Minibinder variants against a putative limonene-1,2-epoxide hydrolase

The target is a putative limonene-1,2-epoxide hydrolase from Ilumatobacteraceae.

Target sequence: MTPLETVNDFMKRFCSGDLDHACELVTDDVEYDNVPMGKNFGPEGIKAFAGGMTGGFDSVEFIVEREAATGNIVMNERIDRFVRGEQVFDLAVVGVFEVTDDGKISLWRDYFDMGPVNEMMAALAG

Starting binder sequence: SAEYYRAMPPEERKGALAMYKFRRAKAEEGYKAEKASGTPSQSALKNQQRQMAYDDEQISLAEQ

Co-folded model of the target and the binder:
Amino acid sequence: MTPLETVNDFMKRFCSGDLDHACELVTDDVEYDNVPMGKNFGPEGIKAFAGGMTGGFDSVEFIVEREAATGNIVMNERIDRFVRGEQVFDLAVVGVFEVTDDGKISLWRDYFDMGPVNEMMAALAG
Amino acid sequence: SAEYYRAMPPEERKGALAMYKFRRAKAEEGYKAEKASGTPSQSALKNQQRQMAYDDEQISLAEQ
Repeated sequence: MTPLETVNDFMKRFCSGDLDHACELVTDDVEYDNVPMGKNFGPEGIKAFAGGMTGGFDSVEFIVEREAATGNIVMNERIDRFVRGEQVFDLAVVGVFEVTDDGKISLWRDYFDMGPVNEMMAALAG
Repeated sequence: SAEYYRAMPPEERKGALAMYKFRRAKAEEGYKAEKASGTPSQSALKNQQRQMAYDDEQISLAEQ
């Protein structure tokens, strides 16, 4: 699989909710960097963040609007859509990924604004 | 950097500090659970140690 295909497969698996299956596509030492919220490390870090961030939602969908790859670097511009009952929250994200020669993601770095995240978290509390 | 946290409004810095303390506690919890498991994973232990070290660094910077 190309780096681009690897990243798209990873995101599909992640949104399915089967994080063990998604983490088959990452390295043991993957860096998951949610830039405004700090870094998490390894499959354990991805699962911990997903549990904290997505645990209050029925579903998440990564809607890719643009994507590009050069060598081992993949970038996408997407909307991350979080759904809880009738509430829908869209978060604009730019992701940067690095894929090893063995076809595993070693870096997942997401850039986004905290304002919409704070609004989502406040709505969950309400 | 310490400069980054000092430039934050006090309430935002307090929130960031609380977040990293919470994350640090969860990482320690995960480390202990993995170490106590019947088949502890060395990569999982290393990742939890990396997480604690990173969180400790952020806490230290935010408290300067």

All structures and binding effects described here come from computation, not from experiment.

1. The starting binder is the first template, and the replacement is Gln51→Phe in its third helix. Gln51 hydrogen-bonds to the backbone of target Lys39 and Phe41, both strand residues, and rests against Phe41. The result is a large predicted loss, and the template is unchanged. The mutant cannot be placed on the target with confidence. A likely reason is that a phenyl ring has no way to reproduce the hydrogen bonds of the glutamine amide.

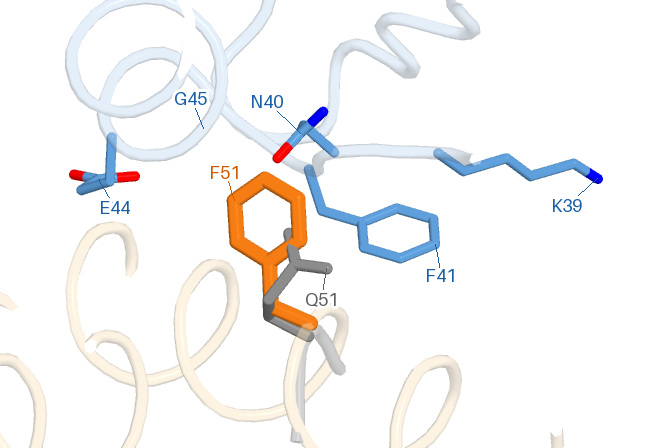
Gln51→Phe laid onto the template's pose, with the old side chain in gray, the new one in orange and target Lys39, Asn40, Phe41, Glu44 and Gly45 in blue. Throughout, dashed lines are the polar contacts of just the one model drawn; the text counts only contacts that most of the models share.

2. Arg23→Phe changes a residue in the binder's second helix that hydrogen-bonds to the backbone of target Met37 and Lys39. Predicted affinity decreases sharply, so Arg23 stays. No reliable binding mode emerges. Phenylalanine cannot donate hydrogen bonds, and in this template it apparently finds nothing to make up for them.

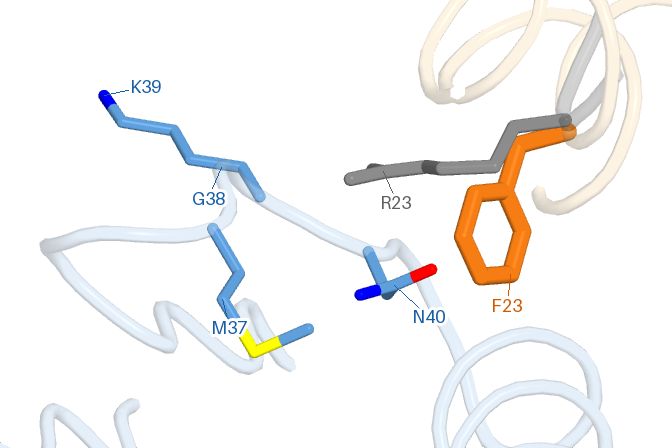
Arg23→Phe overlaid on the template's pose, beside target Met37, Gly38, Lys39 and Asn40.

3. Ala16→Met lengthens a second-helix side chain that has no lasting contact with the target. Predicted affinity increases, and this mutant becomes the template. Met16 only grazes Pro36, in a target loop. A longer, flexible, nonpolar side chain may reach surface that alanine cannot, although so light a contact hardly explains the gain.

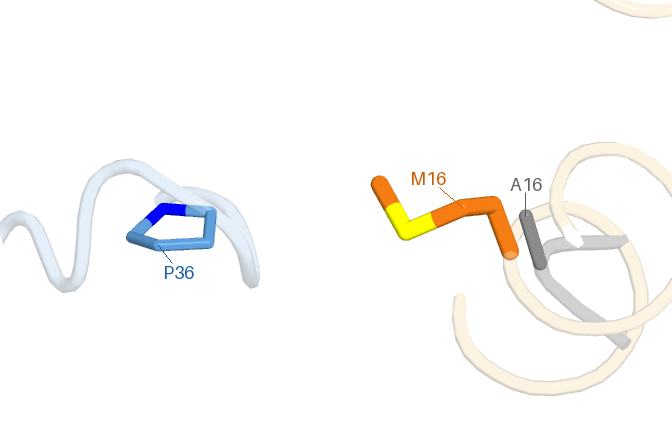
Ala16→Met with target Pro36.

4. Arg23→Phe is now made in the template carrying Met16, where Arg23 hydrogen-bonds to the backbone of target Met37. A large predicted loss follows, and the replacement is dropped. The position of the binder on the target is again uncertain. Met16 alone is evidently not enough to let the ring stand in for the arginine.

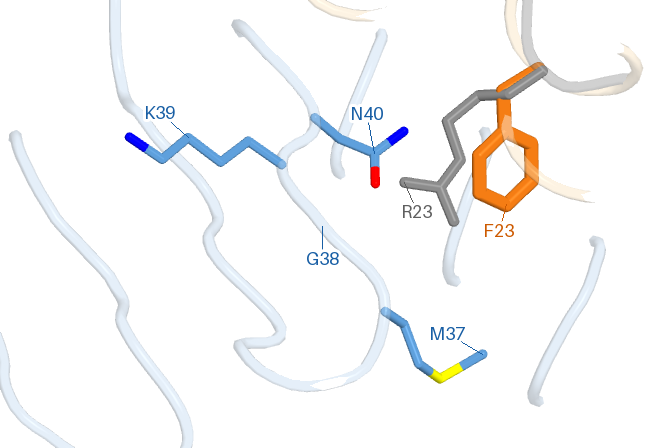
Arg23→Phe laid onto the pose of the Met16 template, near target Met37 through Asn40.

5. This mutant combines Lys14→Ala in the second helix with Ala62→Val in the third. Neither original residue touches the target consistently. The pair gives a predicted gain, and both replacements join Met16 in the template. The new side chains make no steady contact either, but binder Tyr4 gains a hydrogen bond to the backbone of target Pro36, and binder Arg23 regains its bond to the backbone of target Lys39. The effect is probably indirect, perhaps through how the helices settle together, and it cannot be assigned to either replacement alone.

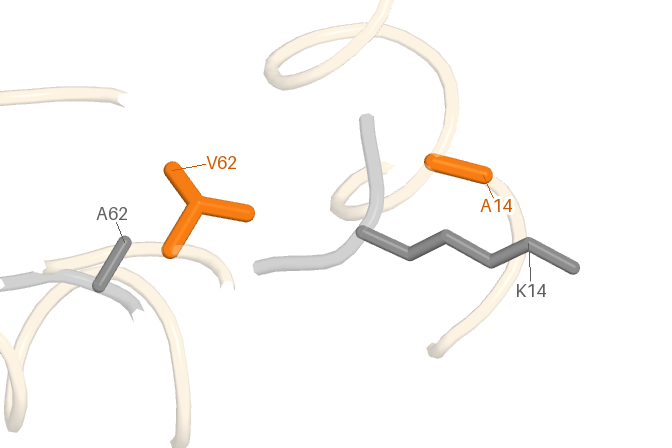
Lys14→Ala and Ala62→Val, with no target residue near enough to be drawn.

6. Tyr54→His alters a third-helix residue that lies against target Gly38, Lys39 and Phe41 and hydrogen-bonds to the Lys39 backbone. Predicted affinity is essentially unchanged, and the template keeps Tyr54. His54 preserves the hydrogen bond and the packing against Lys39 and Phe41, though not against Gly38. Elsewhere, binder Tyr20 comes to rest on target Met37 and Gly38, binder Asn47 takes over from Ala44 in packing against target Glu44, and binder Arg23 loses its bond to target Lys39. Histidine probably serves because, like tyrosine, it combines a flat ring with a hydrogen-bonding group.

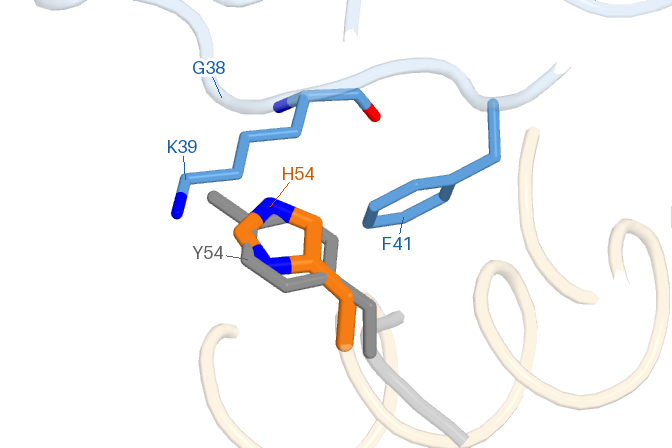
Tyr54→His with target Gly38, Lys39 and Phe41.

7. Tyr54→Glu puts an acidic side chain in place of the same ring, which covers target Gly38, Lys39 and Phe41 and bonds to the Lys39 backbone. The predicted loss is large, and Tyr54 is retained. Modelling yields no dependable complex. Glutamate has no ring to lay on this strand and, when charged, cannot donate a hydrogen bond to a backbone carbonyl, so it likely gives up both features that tyrosine and histidine share.

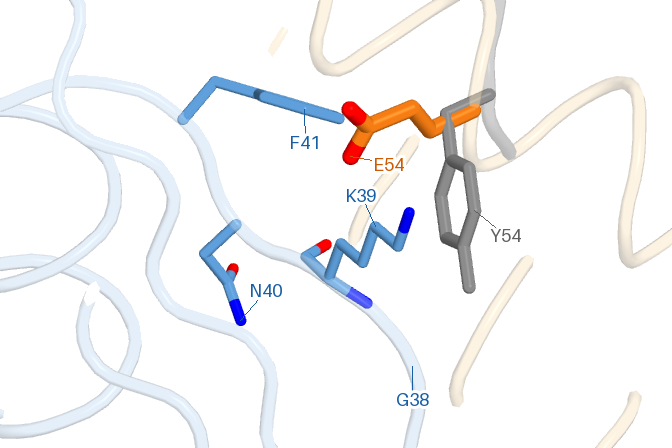
Tyr54→Glu superimposed on the template's pose, with target Gly38 through Phe41.

8. Arg23→Tyr replaces the arginine that bonds to the backbone of target Met37 and Lys39. Predicted affinity stays about level, so the template does not change. Tyr23 lies on a different patch, Ala48 and Phe49 in a target helix. Binder Met16 now meets target Met37, binder Tyr20 hydrogen-bonds to that residue's backbone, and binder Gln48 leans on target Glu44, while binder Arg50 loses its bond to the backbone of target Asp29. This looks like an even trade, with new packing offsetting the lost polar contacts.

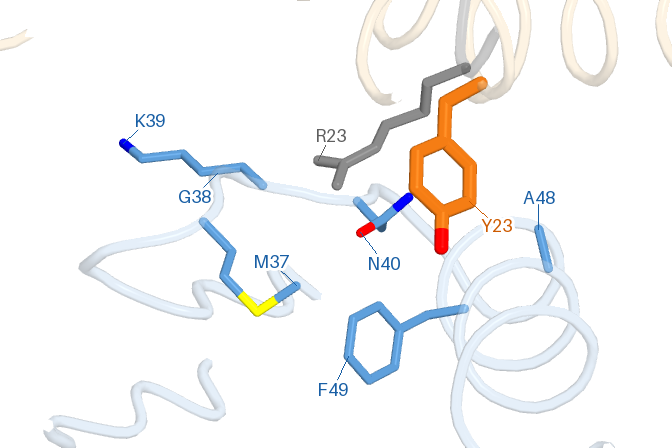
Arg23→Tyr with target Met37 through Asn40, Ala48 and Phe49.

9. Gln51→Tyr places a hydroxyl-bearing ring where glutamine bonds to the backbone of target Lys39 and Phe41 and sits against Phe41. Predicted affinity decreases steeply, and Gln51 remains. No convincing bound arrangement is found. Tyrosine can form hydrogen bonds, but its hydroxyl sits at the far end of a bulky, rigid ring and probably cannot match the geometry of the amide.

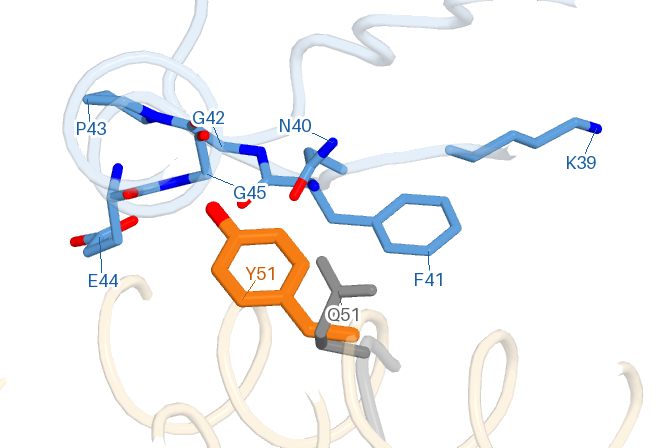
Gln51→Tyr laid onto the template's pose, alongside target Lys39 through Gly45.

10. Gln51→Phe is made in the template that now carries Ala14, Met16 and Val62. Gln51 still packs against target Phe41 and bonds to the backbone there and at Lys39. The mutant shows a large predicted loss and is set aside. As in mutant 1, its placement on the target is unresolved, which suggests that the accumulated replacements do not relieve the need for the amide.

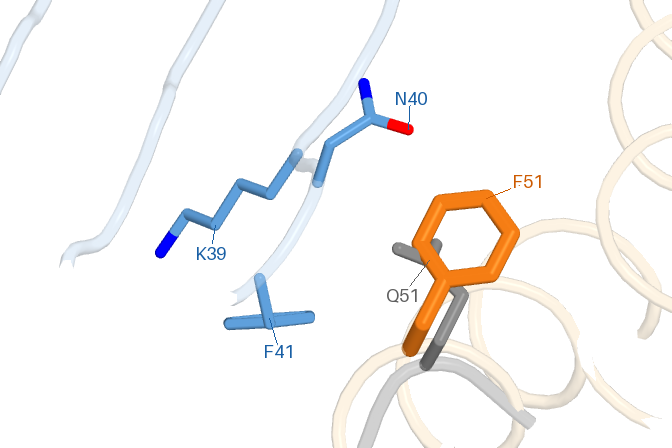
Gln51→Phe overlaid on the current template's pose, with target Lys39, Asn40 and Phe41.

11. Arg23→Phe is made in this same template, where Arg23 bonds to the backbone of target Met37 and Lys39. Predicted affinity increases, and Phe23 is carried forward. The ring nestles against target Ala48, Phe49 and Met53, a nonpolar helical patch. New packing also appears between binder Glu12 and target Asn118, binder Met16 and target Met37, and binder Met19 and target Met53, while binder Arg50 gives up its bond to the backbone of target Asp29. Burial of hydrophobic surface is the likely source of the gain. Tyr23 does not engage Met53, and its hydroxyl may suit the patch less well. Only Ala14 and Val62 separate this mutant from mutant 4, so one or both make the phenylalanine favorable, although the contacts do not show how.

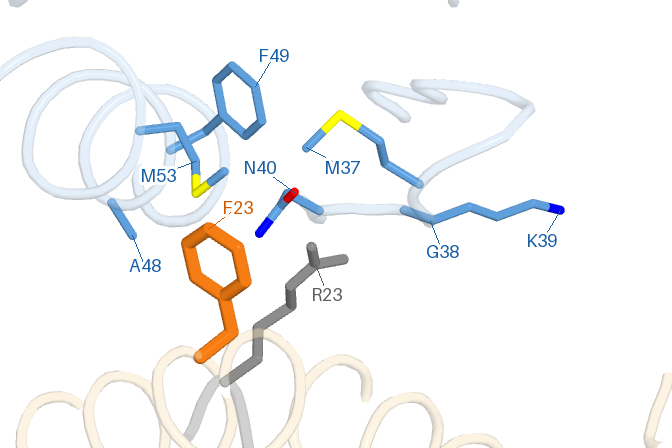
Arg23→Phe with target Met37 through Asn40, Ala48, Phe49 and Met53.

12. Gln51→Arg exchanges one polar side chain for another. In the Phe23 template, Gln51 bonds to the backbone of target Lys39 and Phe41 and packs against Asn40 and Phe41. There is a large predicted loss, and the template keeps glutamine. The mutant has no well-defined position on the target. Arginine is longer and charged, and it only donates hydrogen bonds, whereas a strand backbone presumably pairs best with an amide that both donates and accepts.

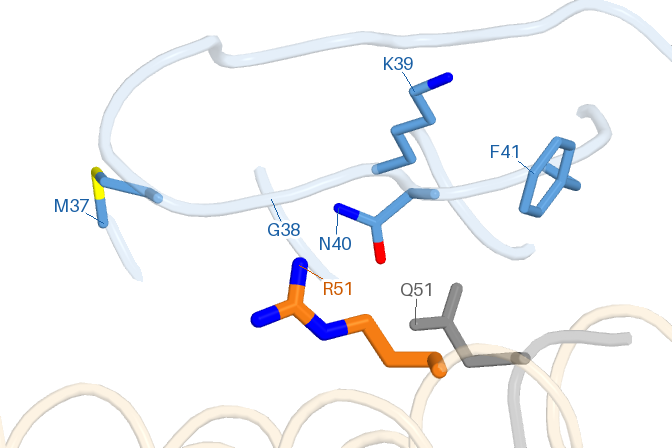
Gln51→Arg with target Met37 through Phe41.

13. Tyr54→Leu substitutes a branched aliphatic side chain for the ring that lies on target Gly38, Lys39 and Phe41 and bonds to the Lys39 backbone. Predicted affinity decreases greatly, leaving the template as it is. No trustworthy complex is obtained. Taken with the histidine and glutamate mutants, this suggests that hydrophobicity alone is insufficient and that the position needs a flat ring, a hydrogen-bond donor or both.

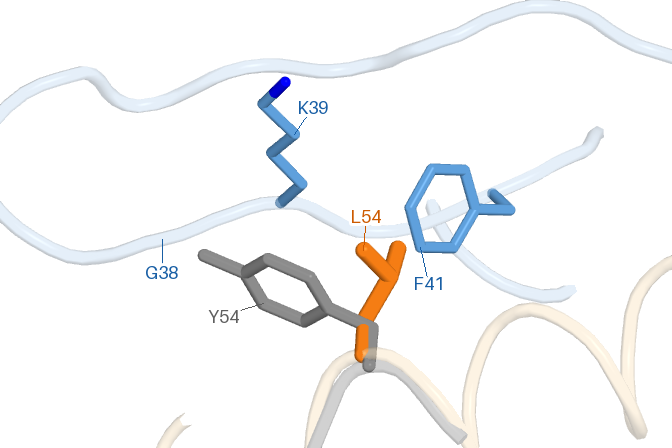
Tyr54→Leu laid onto the template's pose, with target Gly38, Lys39 and Phe41.

14. Arg50→Phe changes a third-helix residue that, in this template, forms a salt bridge with target Glu31 and lies against target Phe41. The outcome is a large predicted loss, so Arg50 stays. How the mutant would sit on the target is unclear. A phenyl ring could in principle pack against Phe41, but it cannot pair with the charge of Glu31, and it is probably a poor neighbor for this acidic part of the target.

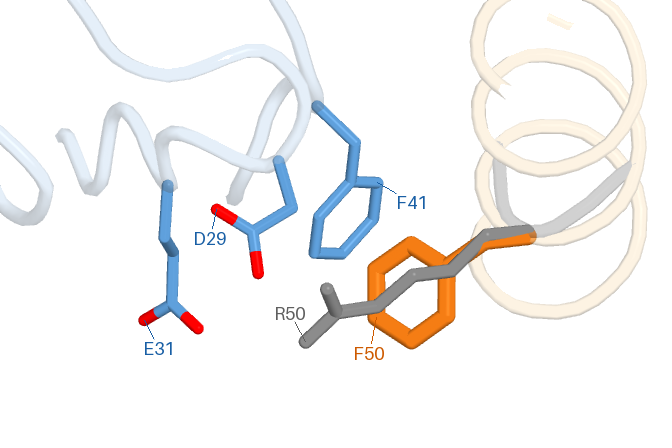
Arg50→Phe superimposed on the template's pose, with target Asp29, Glu31 and Phe41.

15. Tyr4→His shortens a residue in the binder's first helix that hydrogen-bonds to the backbone of target Pro36. There is no appreciable change in predicted affinity, and Tyr4 is kept. His4 makes no persistent contact, and packing is also lost between binder Glu12 and target Asn118 and between binder Tyr20 and target Met37. The bond to Pro36 therefore seems to contribute little.

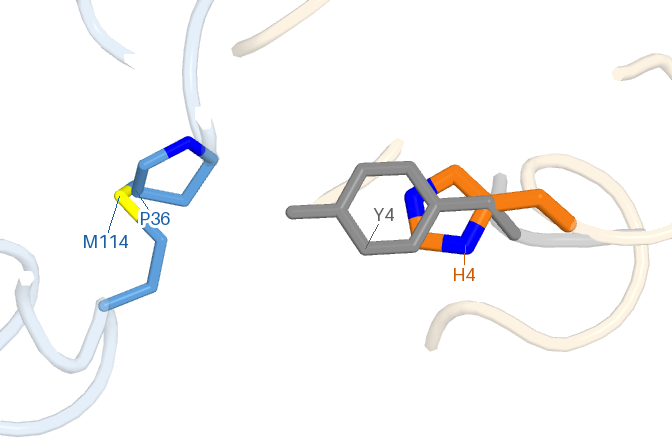
Tyr4→His with target Pro36 and Met114.

16. This mutant pairs Glu12→Gln in the second helix with Gln51→Val in the third. Glu12 touches and hydrogen-bonds to target Asn118, while Gln51 bonds to the backbone of target Lys39 and Phe41 and packs against Asn40 and Phe41. Predicted affinity decreases by a wide margin, and neither replacement is adopted. The binder docks differently, with Gln12 against target Gly38 and bonded to the Lys39 backbone, and Val51 against target Gly55. Loss of the amide at position 51 is a plausible cause, given the other mutants there, but the effects of the two replacements cannot be separated.

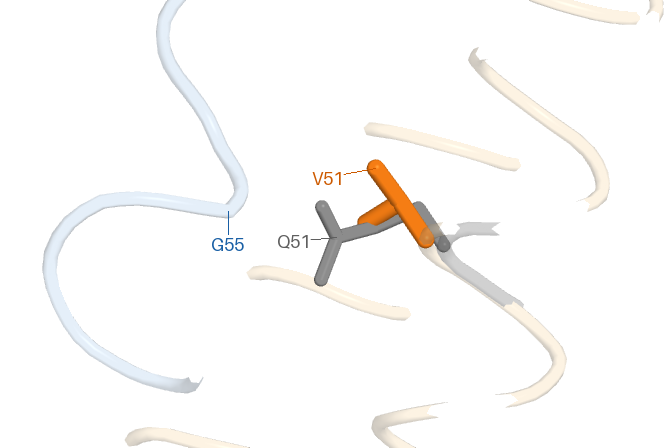
Gln51→Val with target Gly55, the template binder laid onto the mutant's pose.

The best design overall is mutant 11, which carries Lys14→Ala, Ala16→Met, Arg23→Phe and Ala62→Val. It shows a large predicted gain over the starting binder, and its interface is modelled with confidence.

Final binder sequence: SAEYYRAMPPEERAGMLAMYKFFRAKAEEGYKAEKASGTPSQSALKNQQRQMAYDDEQISLVEQ

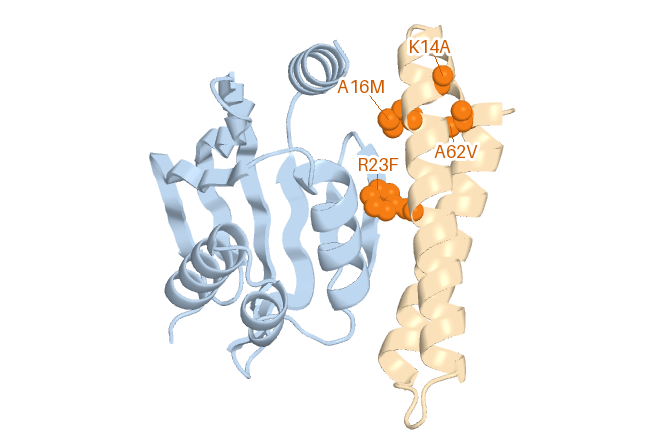
The whole final complex, with the target in pale blue, the binder in pale orange and the side chains that differ from the start as orange spheres.

The predictions favor a binder whose third helix meets the target strand around Lys39 and Phe41 with side chains that both pack and form polar bonds. Binder position 51 calls for glutamine, whose amide bonds to the strand backbone. Position 54 suits a ring that can hydrogen-bond, with tyrosine and histidine about equal. Position 50 suits arginine, which lies on target Phe41 and pairs with target Glu31. Binder Asn47 adds hydrogen bonds to target Glu44 and the Asp28 backbone, although no mutant tests its importance.

On the second helix, the predictions favor nonpolar packing: binder Phe23 on target Ala48, Phe49 and Met53, and binder Met16 on target Met37, accompanied by the binder's unvaried Met19, Tyr20 and Phe22. Phe23 gives a predicted gain only in the template that also has Ala14 and Val62, so these are best kept together, and a replacement rejected in one background can be worth retesting in another. Binder Tyr4 appears less critical, since histidine does about as well.

The changes to avoid, on these predictions, are aromatic residues or arginine at binder position 51 (and probably valine), glutamate or leucine at 54, and phenylalanine at 50.